# Mutating a minibinder against a Bacillales DNA-binding protein

The starting design is a 92-residue minibinder that lays its beta strands across a mostly helical patch of its target, a DNA-binding protein from Bacillales. All structures and binding outcomes here are computed, not measured.

Target sequence: MHKNLRAEMARNGVTMENVSKLLGVRLATVSDKVNGKYRFYYDEAHTIKHHFFPECSIEYLFATEKVQSEEVERNVATAQS

Starting binder: SLTVIIIVDDNTATVVLRGPNATAVIFVTEEQSERIIEEAKELGELVSVFEFPNLRIYIFRLTDENGETYLLPISARPEGDRVRMFFYLRRQ

Predicted complex (target, then binder):
Amino acid sequence: MHKNLRAEMARNGVTMENVSKLLGVRLATVSDKVNGKYRFYYDEAHTIKHHFFPECSIEYLFATEKVQSEEVERNVATAQS
Amino acid sequence: SLTVIIIVDDNTATVVLRGPNATAVIFVTEEQSERIIEEAKELGELVSVFEFPNLRIYIFRLTDENGETYLLPISARPEGDRVRMFFYLRRQ
Repeated sequence: MHKNLRAEMARNGVTMENVSKLLGVRLATVSDKVNGKYRFYYDEAHTIKHHFFPECSIEYLFATEKVQSEEVERNVATAQS
Repeated sequence: SLTVIIIVDDNTATVVLRGPNATAVIFVTEEQSERIIEEAKELGELVSVFEFPNLRIYIFRLTDENGETYLLPISARPEGDRVRMFFYLRRQ
């Protein structure tokens, strides 16, 4: 599951249908991808990021639990300076 | 293959692109942004428009000489007295 993507979609009022039409894929497929059942292709992730969430990084939006944990630890270290 | 182009005026704009995954970003006036969308309507079919408080996205479908289809989402995001327009050409 892409928790950050879902959170930003909810925060910004971006629906699964908006993503479906943006990517040109079926709504059910978008739902499965957002919930982590299938991965987004890189071009799909780039389109979503650049159109809906230009201030968010792809790494943040499409982070898995493992990748997100590493970024949090690095950010905490930076804040100590 | 594709390309696109556009151009516009009242002191420029342009764009261009080329093939799948090509992107472009420009900062234009509100009037230029509206003309860019009108030019895009002559290049392809407008199939969807999303409106958000500070963002509008126009999705065009284009067809090349071989009958292959593409999506060209164009987002327009107001930034001060300009509009940030982002283009991302995708193979359908």

The binder's Phe50, Phe52, Leu55, Ile57 and Ile59 cover a surface formed by the target's Val14, Asn18, Lys21, Leu22, His51 and Phe52. Binder Pro73, Ser75, Arg77 and Phe86 gather around target His51, while binder Tyr88 and Arg90 meet target Thr47.

Every mutation is in the binder. Each trial is compared with the baseline, the best design so far.

## Trial 1: glycine in place of Phe50, leucine in place of Ser75

Phe50 rests on target Asn18, Lys21 and Phe52, and Ser75 hydrogen-bonds to target His51. Predicted binding is reduced, and no reliable complex emerges. Losing either the ring or the hydroxyl could be responsible.

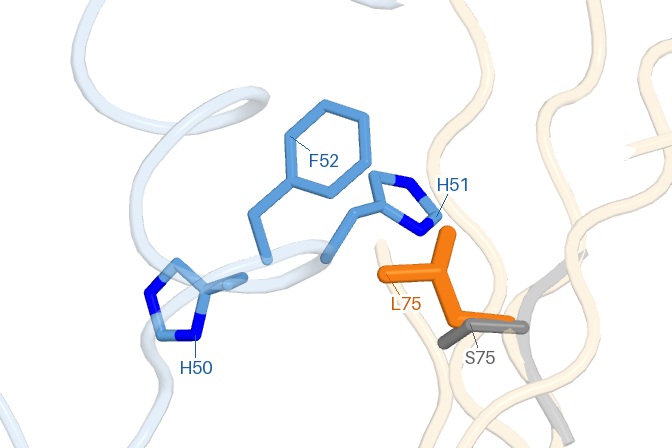
Leucine (orange) in place of Ser75 (gray), overlaid on the earlier pose beside target His50, His51 and Phe52 (blue). Only one of the repeated predictions is pictured each time, with dashes for its possible hydrogen bonds; some don't hold up in repeat predictions, and the text doesn't count them.

## Trial 2: threonine in place of Ser48, asparagine in place of Arg77

Ser48 grazes target Lys21. Arg77 bonds to the backbone of target His51 and lies against Pro54. The pair is computed to be unfavorable, leaving the binder's placement uncertain. Asparagine may be too short to reach that backbone, though neither mutation is tested alone.

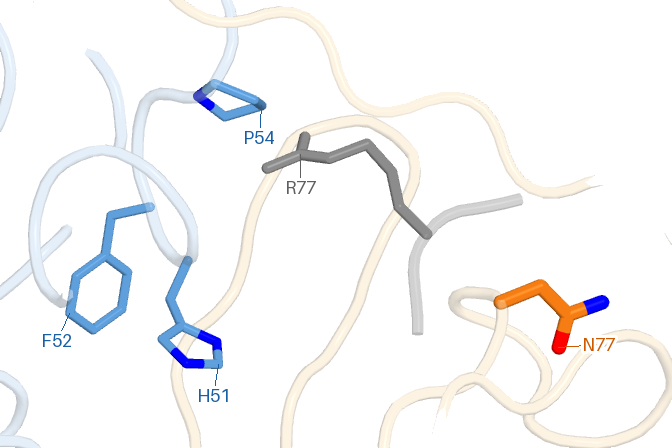
Asparagine in place of Arg77, overlaid on the earlier pose near target His51, Phe52 and Pro54.

## Trial 3: glutamate in place of Tyr88

Tyr88 packs against target His46 and Thr47. Predicted affinity increases sharply, and this becomes the baseline. Glu88 hydrogen-bonds to target Thr47 and His51, and binder Arg77 adds a bond to the backbone of target Phe52. A carboxylate accepting hydrogen bonds probably suits these polar neighbors better than a ring resting on the helix.

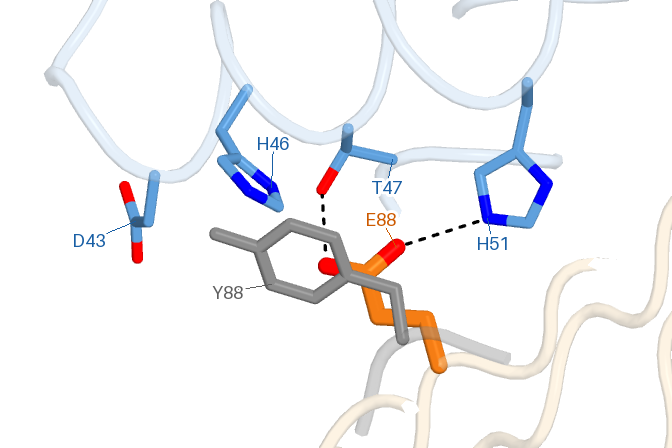
Glutamate in place of Tyr88, with target Asp43, His46, Thr47 and His51.

## Trial 4: alanine in place of Ser48, tyrosine in place of Phe52

Ser48 only brushes target Lys21, whereas binder Phe52 sits on target Val14 and Phe52. The result is a large predicted loss, with no dependable pose. Tyrosine's hydroxyl may fit poorly among these nonpolar neighbors, but the alanine could also contribute.

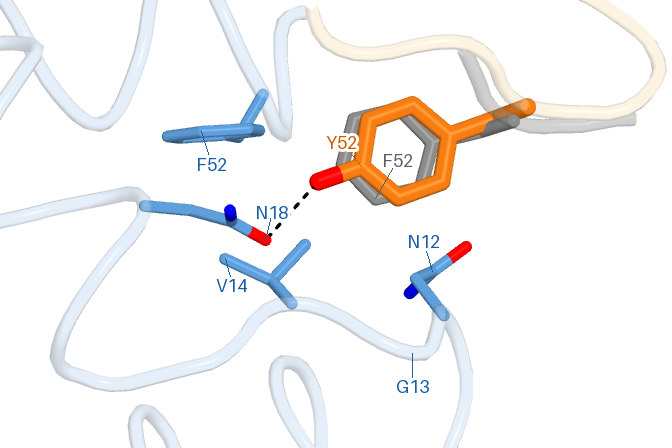
Tyrosine in place of binder Phe52, near target Val14, Asn18 and Phe52.

## Trial 5: leucine in place of Ser75

Ser75, the hydrogen-bonding partner of target His51, now changes alone. The mutation is predicted to be severely damaging, and the complex cannot be placed with confidence. Leucine cannot make that bond and probably crowds the histidine.

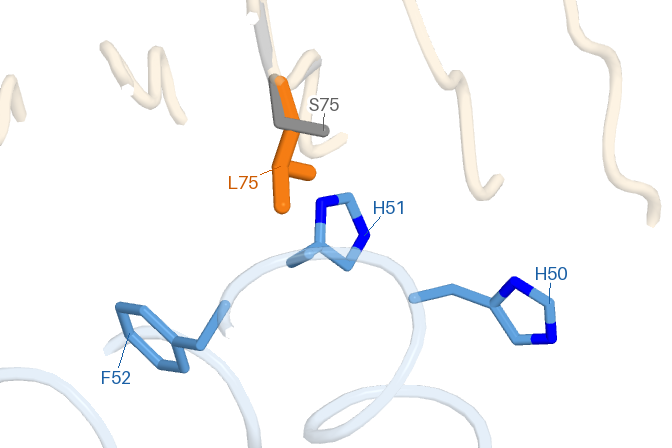
Leucine in place of Ser75, overlaid on the earlier pose by target His50, His51 and Phe52.

## Trial 6: methionine in place of Phe50, arginine in place of Glu79

In the baseline, Phe50 touches target Asn18 and Lys21, and Glu79 has no steady partner. Predicted binding is improved, so both mutations are kept. The binder shifts, Met50 settles against target Asn18, Leu22 and Phe52, and Arg79 forms a salt bridge with target Glu55. Flexible packing, complementary charge or both could explain the gain.

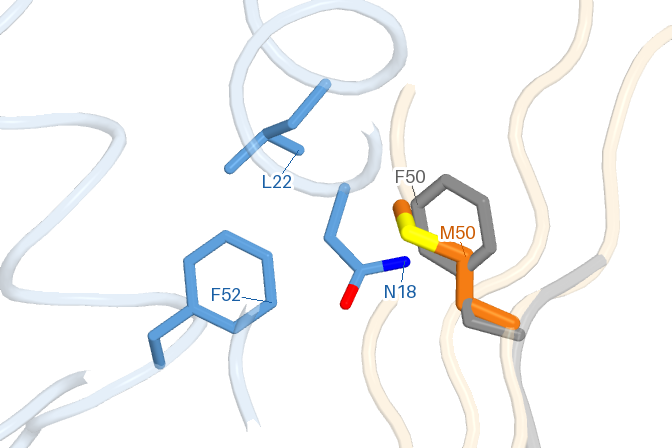
Methionine in place of Phe50, with the old binder overlaid on the new pose by target Asn18, Leu22 and Phe52.

## Trial 7: histidine in place of Glu88

Glu88 hydrogen-bonds to target Thr47 and His51. Predicted affinity decreases. His88 keeps the Thr47 bond and touches target Asp43 but misses His51, while binder Arg90 loses its own bond to Thr47. The ring seems a poor substitute for the carboxylate in this network.

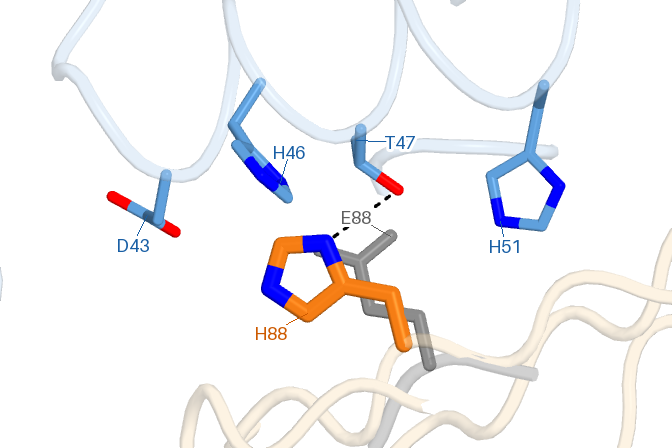
Histidine in place of Glu88, with target Asp43, His46, Thr47 and His51.

## Trial 8: histidine in place of Met50

Met50 nestles against target Asn18, Leu22 and Phe52. The change is computed to be strongly unfavorable. His50 hydrogen-bonds to target Asn18 and touches Lys21, but leaves Leu22 and Phe52. The new bond apparently cannot repay the lost hydrophobic packing.

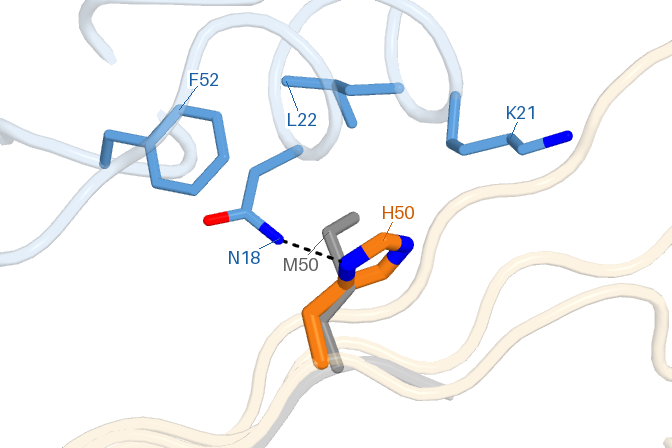
Histidine in place of Met50, with target Asn18, Lys21, Leu22 and Phe52.

## Trial 9: glutamine in place of Arg18 and Arg90, leucine in place of Ile59

Arg18 touches target Asn75, and Ile59 covers target Lys21 and Leu22. Arg90 forms a salt bridge with target Asp43 and bonds to Thr47 and the Leu23 backbone. Predicted binding is greatly reduced. In a shifted pose, Gln18 has no steady partner, Leu59 retains only Lys21, and Gln90 merely skims the target. Losing Arg90's network is a plausible cause, though not an isolated one.

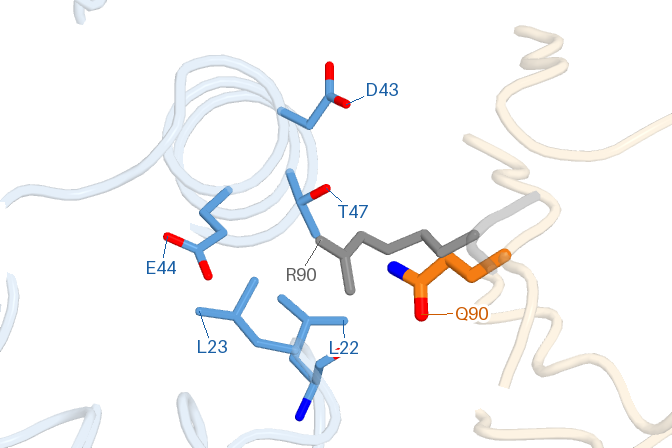
Glutamine in place of Arg90, near target Leu22, Leu23, Asp43 and Thr47.

## Trial 10: glutamate in place of Met50 and Arg79, tyrosine in place of Glu88

Met50 packs on target Asn18, Leu22 and Phe52, Arg79 pairs with target Glu55, and Glu88 bonds to target Thr47 and His51. A large predicted loss follows, without a trustworthy pose. Reversing earlier mutations at 79 and 88 while putting a charge beside nonpolar residues offers several possible causes.

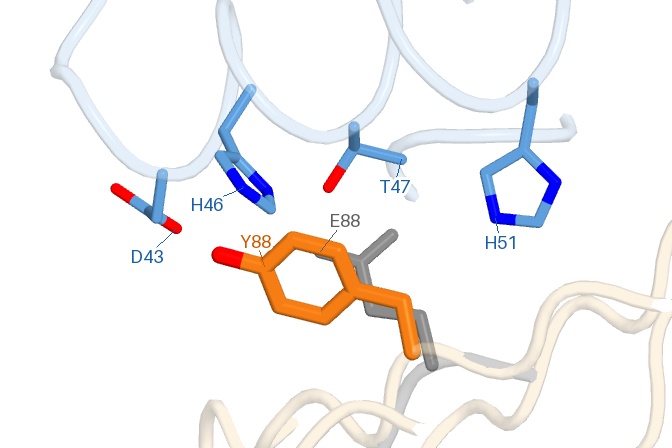
Tyrosine in place of Glu88, with target Asp43, His46, Thr47 and His51.

## Trial 11: leucine in place of Ile26, arginine in place of Pro73

Ile26 grazes target Ala77, and Pro73 lies on target Leu22 and His51. The pair is predicted to be tolerated, with no real gain, so the baseline stands. As the binder shifts, Leu26 has no lasting contact, while Arg73 keeps proline's partners, reaches target Thr47 and bonds to the Leu22 backbone. Added contacts need not raise predicted affinity.

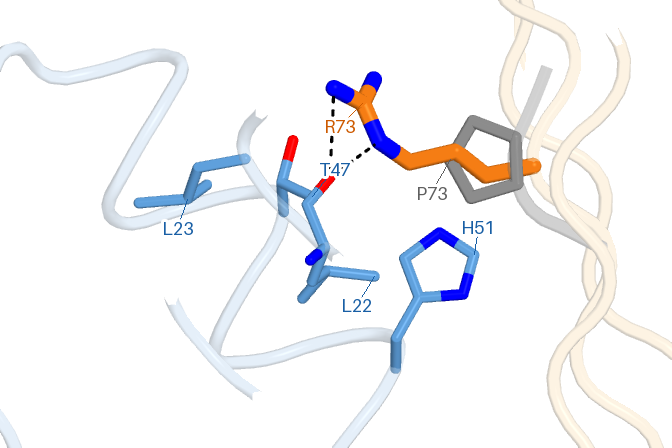
Arginine in place of Pro73, with target Leu22, Leu23, Thr47 and His51.

## Trial 12: histidine in place of Arg79, aspartate in place of Glu88

Arg79 pairs with target Glu55, and Glu88 links target Thr47 and His51. Predicted affinity decreases. His79 finds no steady partner. Asp88 keeps both hydrogen bonds, but the pose moves and binder Arg90 loses its bonds to target Asp43 and Thr47. The shorter acid may hold on at its neighbor's expense.

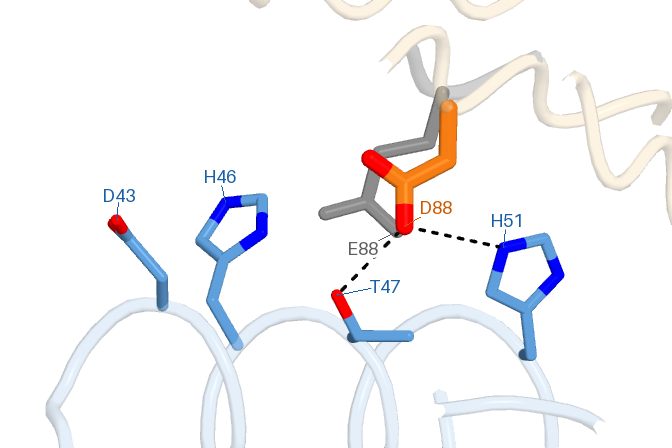
Aspartate in place of Glu88, with target Asp43, His46, Thr47 and His51.

## Trial 13: isoleucine in place of Val47, histidine in place of Glu88

Val47 makes no steady target contact, while Glu88 bonds to target Thr47 and His51. The combination is predicted to be damaging. Ile47 also stays clear of the target, and His88 again misses His51. Histidine alone gave a predicted loss, so it is the likelier cause.

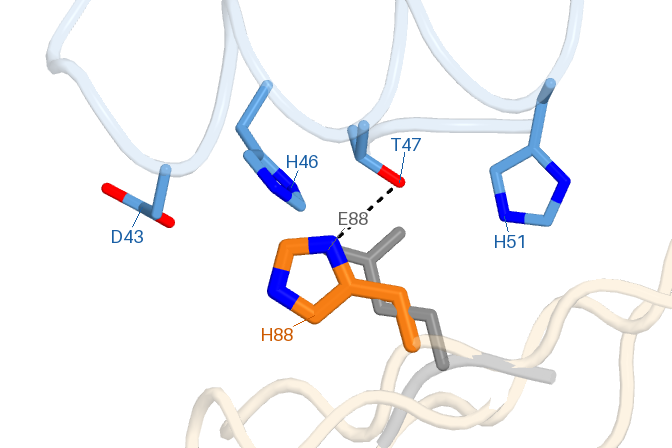
Histidine in place of Glu88, beside target Asp43, His46, Thr47 and His51.

## Trial 14: serine in place of Phe52

Binder Phe52 covers target Val14, Asn18 and Phe52. Predicted affinity decreases steeply. The pose shifts and Ser52 holds no steady contact, which suggests that the large nonpolar ring is an anchor.

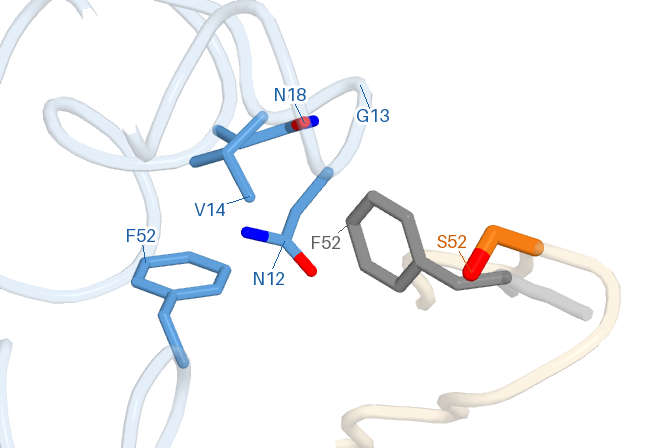
Serine in place of binder Phe52, near target Val14, Asn18 and Phe52.

## Trial 15: histidine in place of Arg79

Arg79 forms the salt bridge with target Glu55. Predicted binding is essentially unchanged, and the baseline keeps arginine. The binder shifts and His79 has no lasting partner, so the bridge appears dispensable. This points toward Met50 for the gain in trial 6 and Asp88 for the loss in trial 12.

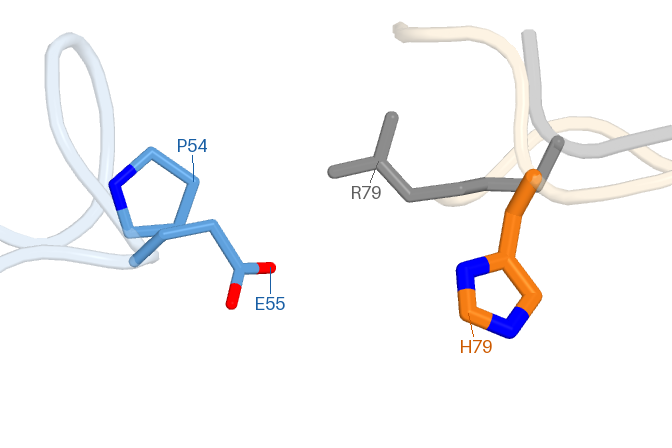
Histidine in place of Arg79, near target Pro54 and Glu55.

## Trial 16: glutamate in place of Ile7, serine in place of Ala22 and Glu31

Ala22 touches target Glu73, while Ile7, in a loop, and Glu31, in a helix, have no steady target contact. The set is predicted to be advantageous and is carried forward. None of the new residues holds a target contact, although binder Phe52 now reaches target Gly13. The contacts do not clearly explain the gain.

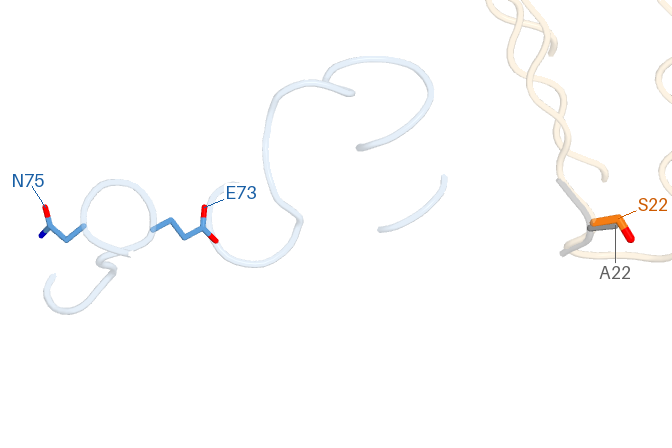
Serine in place of Ala22, with target Glu73 and Asn75.

## Trial 17: serine in place of Leu71

Leu71 lightly brushes target Lys21, Leu22 and Gly24. The mutation is computed to be favorable and joins the baseline. Ser71 makes no steady contact and binder Ile59 leaves target Leu22, but binder Arg90 regains its packing and backbone bond with target Leu23. The smaller side chain may give the arginine room to settle.

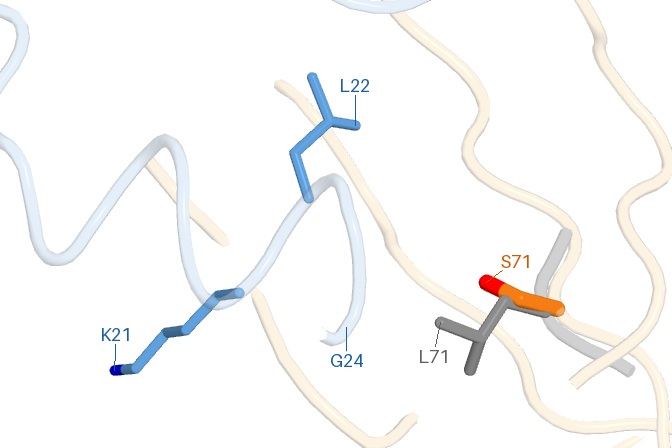
Serine in place of Leu71, near target Lys21, Leu22 and Gly24.

## What this target wants from a binder

The best design carries Glu7, Ser22, Ser31, Met50, Ser71, Arg79 and Glu88. Its modelled interface is confident, and its predicted binding is greatly improved over the start.

Final binder: SLTVIIEVDDNTATVVLRGPNSTAVIFVTESQSERIIEEAKELGELVSVMEFPNLRIYIFRLTDENGETYSLPISARPRGDRVRMFFELRRQ

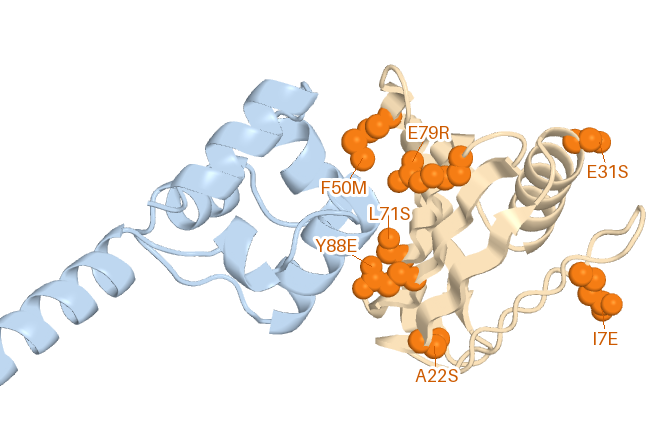
The final complex, with the target pale blue, the binder pale orange and the mutated side chains as orange spheres.

The predictions favor nonpolar cover around target Val14, Leu22 and Phe52, supplied by methionine at binder position 50 and phenylalanine at 52, with Leu55 and Ile57 alongside. Around target Thr47 and His51, they favor polar groups of the appropriate reach: a small serine at binder position 75 and glutamate, rather than a ring or probably a shorter acid, at 88.

Binder Arg77 and Arg90, which bond to the target's backbone, look worth keeping, although each was changed only alongside other mutations. Positions 73 and 79 appear more forgiving, and serine is preferred to leucine at 71. The predictions argue against polar replacements at 50 and 52, bulk at 75, and trading hydrophobic packing for an extra hydrogen bond.